# Shaping a minibinder against a Streptomyces DUF1877 protein

A tryptophan, with its broad indole ring, stood out at the site studied here, on a DUF1877 domain-containing protein from Streptomyces. The rest of the site lay mostly in loops, with a few residues on strands. The binder was a helical minibinder of 92 residues.

Target sequence: MGMSVTKWRLTEDEFIRGIDFLESRFEEAQGEEDWGEETNFSNFCEIGELWDLVSVAISGVPIPAQGVGSLVVLGGDMLGEVGEPGELITVLTRQEVAEAAHFLRDLSIDSIVSTCEQLSTLPDFVISEVRQKLEDLQYFYALAAQEGHLMVTRVYGP

Starting binder: DEEYEEDLEEDREFIDDLASQLEEVEERLDPDDPKYENKKRLIKFMRKMLKKIEESMEEDEKLDPPRRRANRIYRLEVMKFLRALMQLLLNL

Folding the sequences together gives this model.
């Protein structure tokens, strides 16, 4: 199972096109991944089903309500009712993306992973995947902030 | 079999409790709250997920034991997510 999280960075022009455009981009990126092509992944970041472990690693809880760390995994204002039933979509402004990027830049991923290894019963391959997702987020938010992008987050189920 | 019935009872209690909490939060929403629309959308989403849990429970009657276990794992993950969303809702 479970709920899966993905992120898109986009310009304001792209955002104005609405959520149907974003869903089209998601489907296009997924198709390219299935065929072994790696084009356009720079605009797309998949956290996947480990989103709650990634969030706990950053903030200590699955969905923090406060602080800049709350922006990283499931932050931002909810968009209206869109897409398929059971999808939750949020958006971060350019300012919020910049704040999240700054927060992530200052994170010590090595320290977080070391703490996970010492204090958890998680298998090593899960901890490795959490590390990879943290590195992916750090890079992705830095790129989005550099480009002045907004960030859309989609939570969906199988 | 007795364990399965206990699991369903726990799932029903979760659904009823969360539905009640959502109703209370919705009744207390302040239309002048800057986060009013965000809270409304979250409540609506959480209710849809509760309905999905109920549908999963109804499907169990038609499934063999391995698939019932898979359905229960699904429900437990959704319930964990809903608990986290309720905490978010209460702290927004």
């Amino acid at each position: 199972m479970g709920m899966s999280v993905t992120k898109w960075r986009l310009t304001e022009d792209e955002f104005i096109r609405g959520i149907d455009f974003l869903e089209s981009r998601f489907e296009e990126a997924q198709g390219e991944e299935d065929w072994g092509e790696e084009t356009n992944f720079s605009n797309f970041c998949e956290i996947g089903e480990l989103w709650d472990l990634v969030s706990v690693a950053i903030s200590g809880v699955p969905i923090p309500a406060q602080g800049v760390g709350s922006l990283v995994v499931l932050g931002g204002d909810m968009l209206g009712e869109v897409g398929e039933p059971g999808e939750l979509i949020t958006v971060l402004t350019r300012q919020e993306v910049a704040e999240a990027a700054h927060f992530l830049r200052d994170l010590s991923i090595d320290s977080i992973v070391s703490t996970c290894e010492q204090l958890s019963t998680l298998p090593d391959f899960v901890i490795s995947e959490v590390r990879q997702k943290l590195e992916d987020l750090q890079y992705f938010y830095a790129l989005a902030a550099q480009e002045g992008h907004l960030m859309v987050t989609r939570v969906y189920g199988p | 079999d007795e364990e399965y019935e206990e699991d369903l009872e726990e799932d029903r209690e979760f659904i009823d409790d969360l539905a009640s909490q959502l109703e209370e939060v919705e009744e207390r929403l302040d239309p002048d709250d800057p986060k009013y629309e965000n809270k409304k959308r979250l409540i609506k989403f959480m209710r849809k997920m509760l309905k999905k849990i109920e549908e999963s429970m109804e499907e169990d009657e038609k499934l063999d034991p391995p698939r019932r276990r898979a359905n229960r794992i699904y429900r437990l993950e959704v319930m964990k997510f809903l608990r986290a969303l309720m905490q978010l809702l209460l702290n927004l």

All structures here were modeled, so every effect on binding should be read as a prediction rather than a measurement. Each variant was built from the current lead, the best design up to that point, and compared with it.

## 1. Glu77Lys

Glu77Lys, in the binder's third helix, was expected to hurt binding. The mutation reversed a charge while keeping a long, flexible side chain. Neither the starting design nor the variant settled reliably on the target, so no particular contact could be blamed. The starting design remained the current lead.

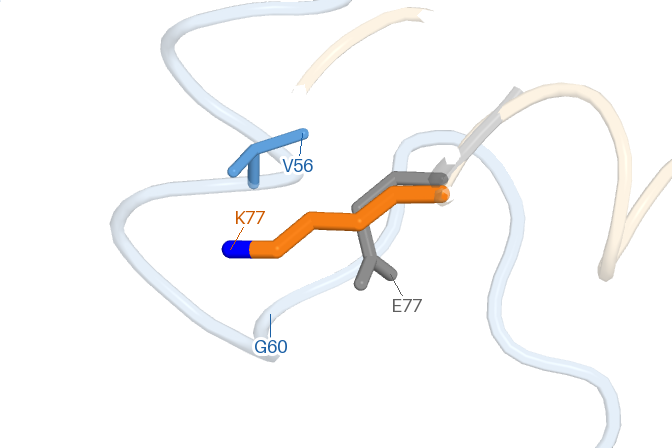
Glu77Lys near target Val56 and Gly60, with the old binder laid onto the new pose, the old side chain in gray, the new one in orange and target residues in blue. Throughout, dashed lines are the polar contacts of just the one model drawn; the description keeps to bonds found in a majority of the models.

## 2. Phe81Tyr

Phe81Tyr, also in the third helix, was expected to hurt. Tyrosine adds a hydroxyl to the ring, which can be costly if buried without a partner. The binder's placement was too uncertain, before and after, to show whether that applied. Phe81 stayed.

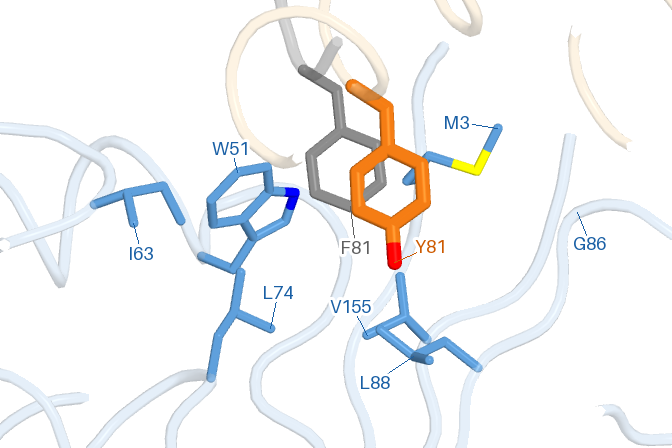
Phe81Tyr with target Met3, Trp51, Ile63, Leu74, Gly86, Leu88 and Val155.

## 3. Ile73Val, Phe81Ile and Asn91Ile

Ile73Val, Phe81Ile and Asn91Ile, made together in the third helix, were expected to hurt binding. All three introduced beta-branched side chains, and one removed an aromatic ring. With no dependable pose and no separate test of each, the loss could not be assigned to any of them. None was kept.

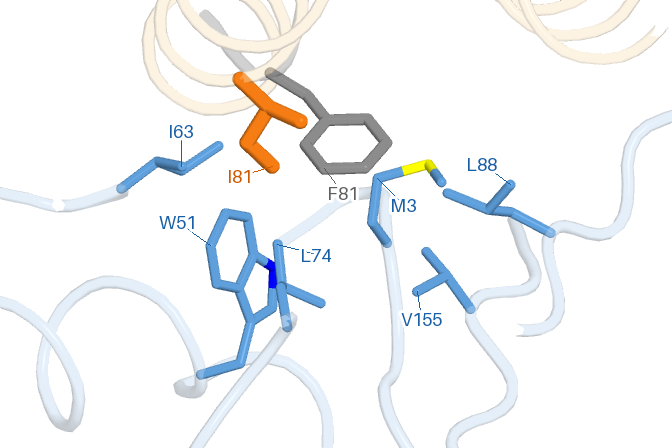
Phe81Ile with target Met3, Trp51, Ile63, Leu74, Leu88 and Val155.

## 4. Leu88Ile

Changing the binder's third helix by Leu88Ile was expected to hurt. Isoleucine is as large as leucine but branches closer to the backbone, which generally suits a helix less well. The models again gave no trustworthy contacts to explain the result, and the leucine was retained.

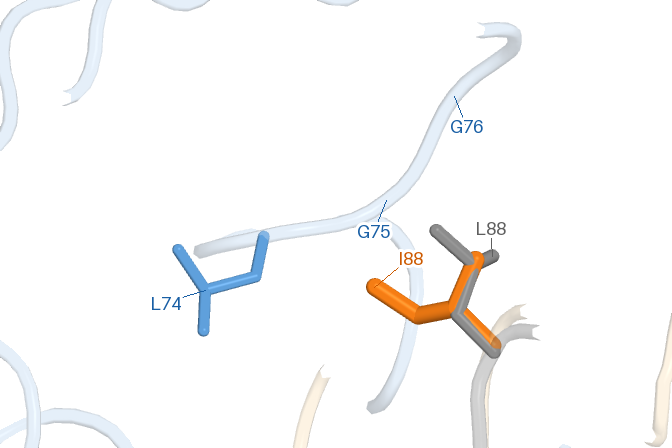
Binder Leu88Ile near target Leu74, Gly75 and Gly76, with the old binder laid onto the new pose.

## 5. Arg41Ser

Arg41Ser, in the binder's second helix, was expected to hurt. A long, positively charged side chain became a short, neutral one. Losing positive charge might matter against this acidic target, but the docking remained too uncertain to tell. The starting design was still the current lead.

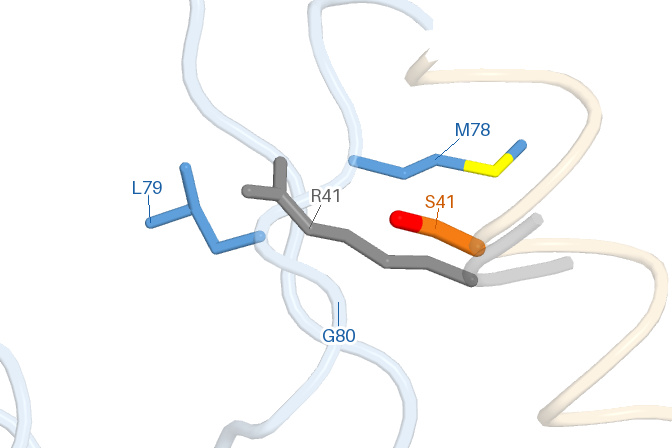
Arg41Ser with target Met78, Leu79 and Gly80.

## 6. Phe45Tyr

Phe45Tyr, a turn further along the second helix, was expected to help greatly. Where the phenylalanine design had no settled position, this variant took up a defined one. Binder Tyr45 lay against target Met78, Gly86, Glu87 and Leu88, and hydrogen-bonded to the backbone of Gly86.

Tyrosine pairs a flat, nonpolar ring with a polar tip. That plausibly suited a patch where hydrophobic side chains met exposed loop backbone: the ring could cover the former while the hydroxyl bonded to the latter. The variant became the current lead.

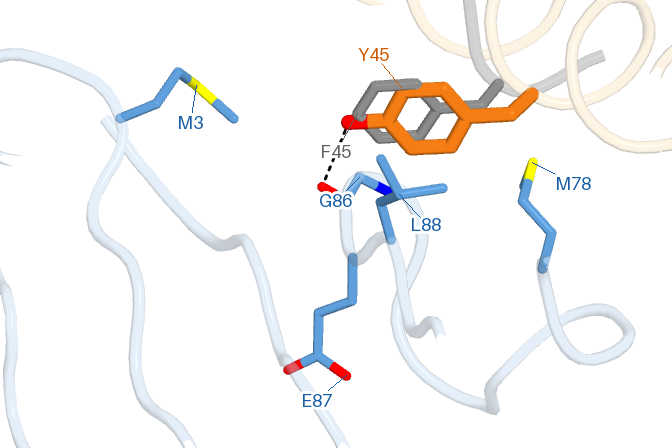
Phe45Tyr with target Met3, Met78, Gly86, Glu87 and Leu88.

## 7. Tyr45Asn

At the same position, Tyr45Asn was expected to hurt badly. The binder no longer had a reliable placement to support the contacts with target Met78, Gly86, Glu87 and Leu88. Asparagine can form hydrogen bonds, but it is short and has no ring. Since phenylalanine had also fallen short, the position seemed to need the ring and the hydroxyl together. Tyr45 stayed.

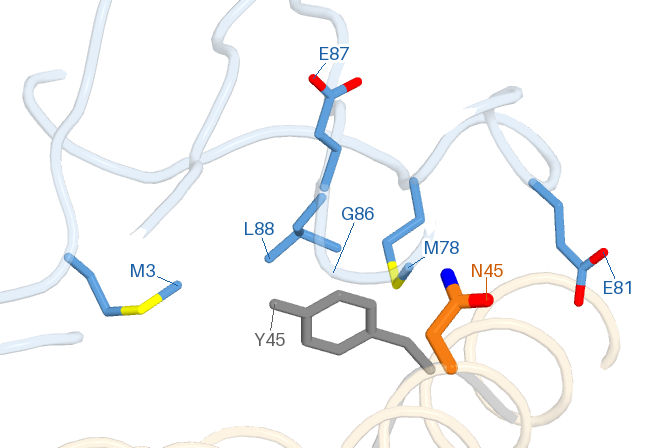
Tyr45Asn, laid onto the earlier design's pose, with target Met3, Met78, Glu81, Gly86, Glu87 and Leu88.

## 8. Leu88Ile with Tyr45 present

Leu88Ile, now made in the current lead, was expected to hurt severely. Binder Leu88 had rested against target Ile63 and Ala65, but with isoleucine the whole pose became uncertain. Both side chains are hydrophobic, so the difference probably lay in shape or helix preference. Having fared worse in both backgrounds, the isoleucine was again discarded.

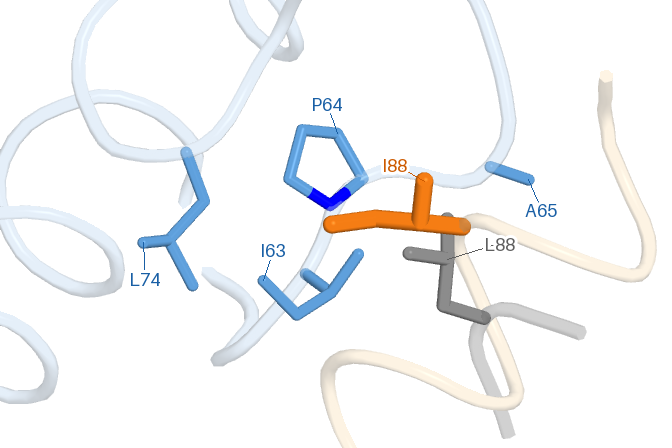
Binder Leu88Ile with target Ile63, Pro64, Ala65 and Leu74.

## 9. Leu92Phe

Leu92Phe, at the binder's final residue, was expected to hurt a great deal. The leucine had only grazed target Ala65 and Gln66, and the larger phenylalanine merely brushed Ala65. Elsewhere, binder Lys52 lost its contact with target Pro85. The ring evidently found no new surface to cover, but these modest changes did not account for so large a loss. Leu92 was kept.

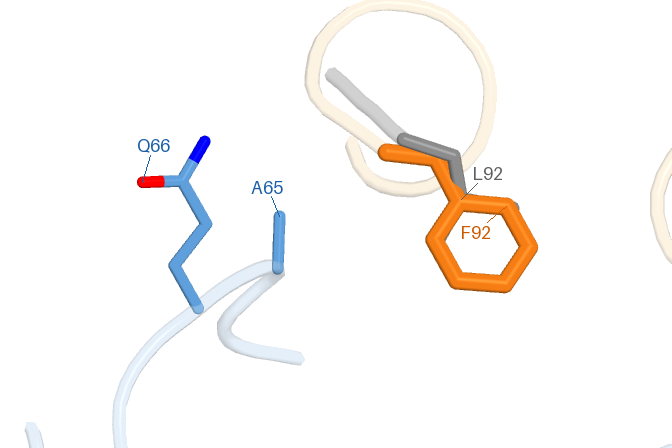
Leu92Phe with target Ala65 and Gln66.

## 10. Tyr74Asp

Tyr74Asp, in the third helix, was expected to help. Both the old ring and the new, smaller acidic side chain lay against Pro158, the target's last residue. Meanwhile binder Lys52 lost contact with target Pro85, and binder Glu77 with target Met1 and Pro158.

The contacts therefore did not explain the gain. One possibility was that this spot, beside the target's chain end, was open to water and better served by a charged group. The variant became the current lead, carrying Tyr45 and Asp74.

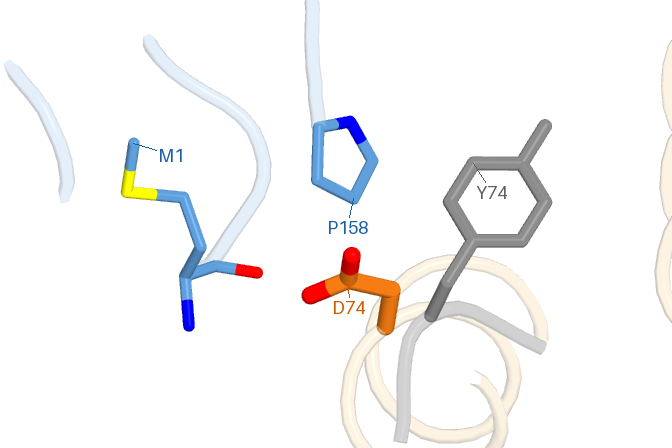
Tyr74Asp with target Met1 and Pro158.

## 11. Lys48Phe, Leu85Lys and Leu92Ala

The combination of Lys48Phe, Leu85Lys and Leu92Ala was expected to hurt sharply. Beforehand, Lys48 in the binder's second helix had skimmed target Glu81, and binder Leu92 had lightly touched target Ala65 and Gln66. Leu85, in the third helix, had nestled against target Ile63 and Leu88. Afterward, the binder could not be placed with confidence.

Putting a charged lysine against hydrophobic residues was a plausible cause, although the other two mutations could have contributed. All three were dropped.

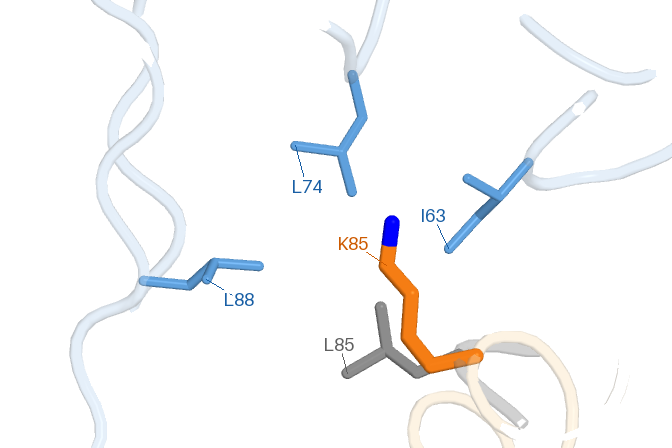
Leu85Lys, laid onto the earlier design's pose, with target Ile63, Leu74 and Leu88.

## 12. Asp7Asn, Pro65Lys and Val78Ile

Together, Asp7Asn, Pro65Lys and Val78Ile were expected to make little difference. Binder positions 7 and 65, in the first and third helices, had no consistent contact with the target in either design. At binder position 78, isoleucine touched target Pro158 as valine had, so its extra carbon reached no new partner. The current lead was unchanged.

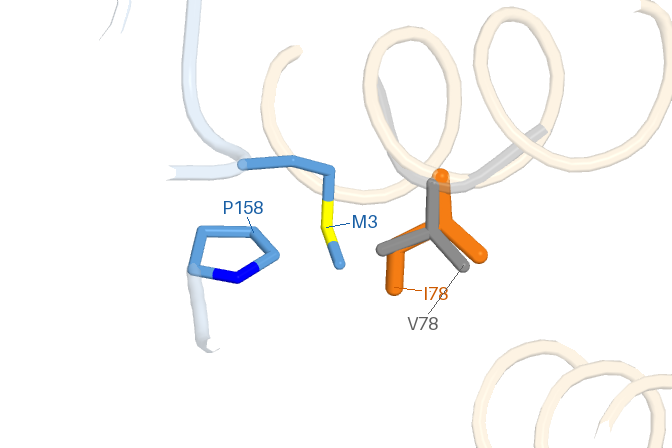
Val78Ile with target Met3 and Pro158.

## 13. Asp74Leu

Asp74Leu was expected to hurt binding considerably. The leucine kept the contact with target Pro158 and also reached target Met1, so more contact did not mean a better design. The packing offered no explanation, but the result fitted the idea that this position disliked a large hydrophobic group, whether tyrosine's or leucine's. Asp74 stayed.

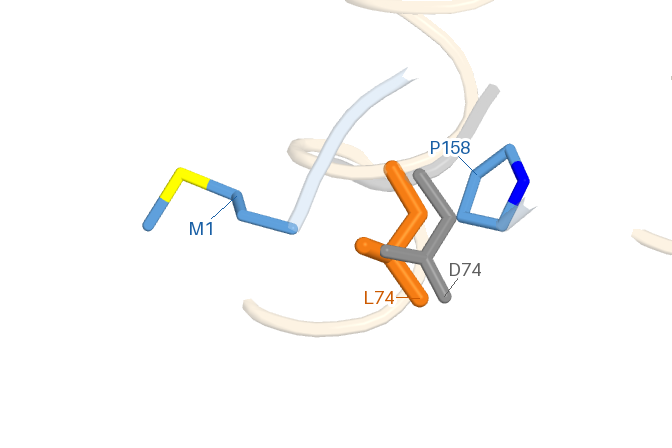
Asp74Leu with target Met1 and Pro158.

## 14. Asp74Gly

Asp74Gly, which removed the side chain altogether, was expected to hurt. Glycine made only glancing contact with target Met1 and Pro158, and it also tends to destabilize helices. Simply shedding bulk was thus not enough. Across the four residues tried, the position seemed to prefer a compact, polar side chain, and aspartate was retained.

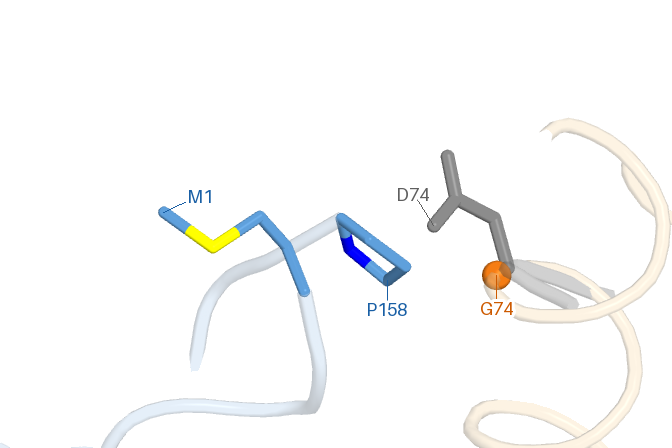
Asp74Gly with target Met1 and Pro158.

## 15. Tyr4Phe, Leu42Tyr and Pro65Arg

Tyr4Phe, Leu42Tyr and Pro65Arg were jointly expected to help. Binder positions 4 and 65 made no lasting contact with the target before or after. In the second helix, Leu42 had touched target Met78. Tyr42 kept that contact, reached target Leu88 and hydrogen-bonded to the backbone of target Gly76, echoing the chemistry of Tyr45.

Other contacts shifted too. Binder Asn38 gained a hydrogen bond to the backbone of target Gly76 and a contact with target Asp77, while binder Lys80 met target Trp51. Binder Leu85 left target Ile63, binder Leu88 left target Ala65, and the backbone of binder Asn91 lost its hydrogen bond to target Gln66.

Tyr42 offered the most visible explanation, but it was never tested alone, so the gain belonged to the set. All three mutations were carried forward.

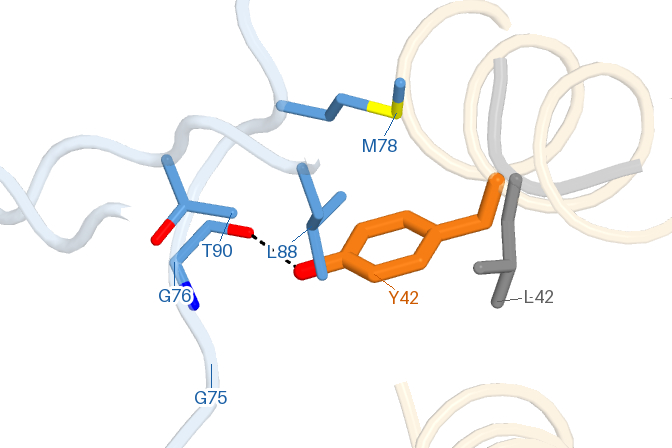
Leu42Tyr with target Gly75, Gly76, Met78, Leu88 and Thr90.

## The resulting design

Variant 15 was the best overall, differing from the start by Tyr4Phe, Leu42Tyr, Phe45Tyr, Pro65Arg and Tyr74Asp. It had a confidently modeled interface and was predicted to bind far better than the starting design.

Final binder: DEEFEEDLEEDREFIDDLASQLEEVEERLDPDDPKYENKKRYIKYMRKMLKKIEESMEEDEKLDRPRRRANRIDRLEVMKFLRALMQLLLNL

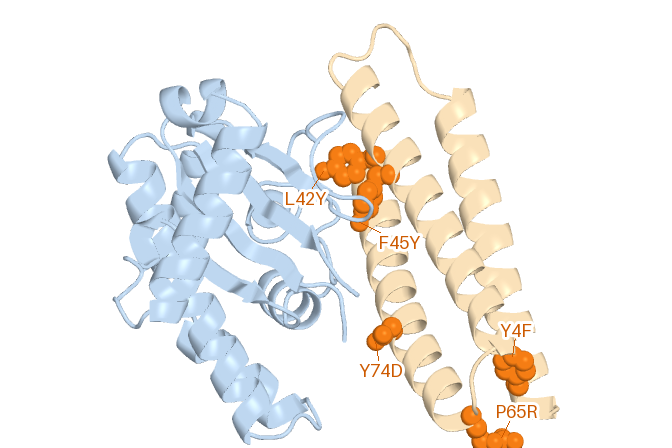
The whole final complex, with the target in pale blue, the binder in pale orange and the side chains that differ from the start as orange spheres.

## What this target wants from a binder

Along the binder's second helix, the predictions favored side chains that could both cover hydrophobic residues and bond to loop backbone. Tyr45 had the clearest support, with Tyr42 beside it against target Met78 and Leu88. Asn38 and Arg41 added hydrogen bonds to the backbone around target Met78. Binder Lys44 formed a salt bridge with target Glu81, and binder Met49 lay against target Gly86.

Along the third helix, the modeled interface favored a hydrophobic center with polar edges. Binder Phe81 sat among target Met3, Trp51, Leu74, Leu88 and Val155, although its replacements were tried only before a reliable pose existed. Binder Ala84 touched target Trp51 and Ile63, while binder Leu85 and Leu88 met target Leu88 and Gly75, respectively. Binder Lys80 lay against target Trp51 and formed a salt bridge with target Asp52. Near the target's chain ends, binder Asp74 and Val78 touched Pro158, and binder Glu77 touched Gly2.

The predictions disfavored phenylalanine or asparagine at binder position 45, isoleucine at 88, phenylalanine at 92, and tyrosine, leucine or glycine at 74. Lysine at 85 was suspect, but only as part of a group. Above all, they favored a ring with a polar tip where the target exposed loop backbone beside hydrophobic side chains.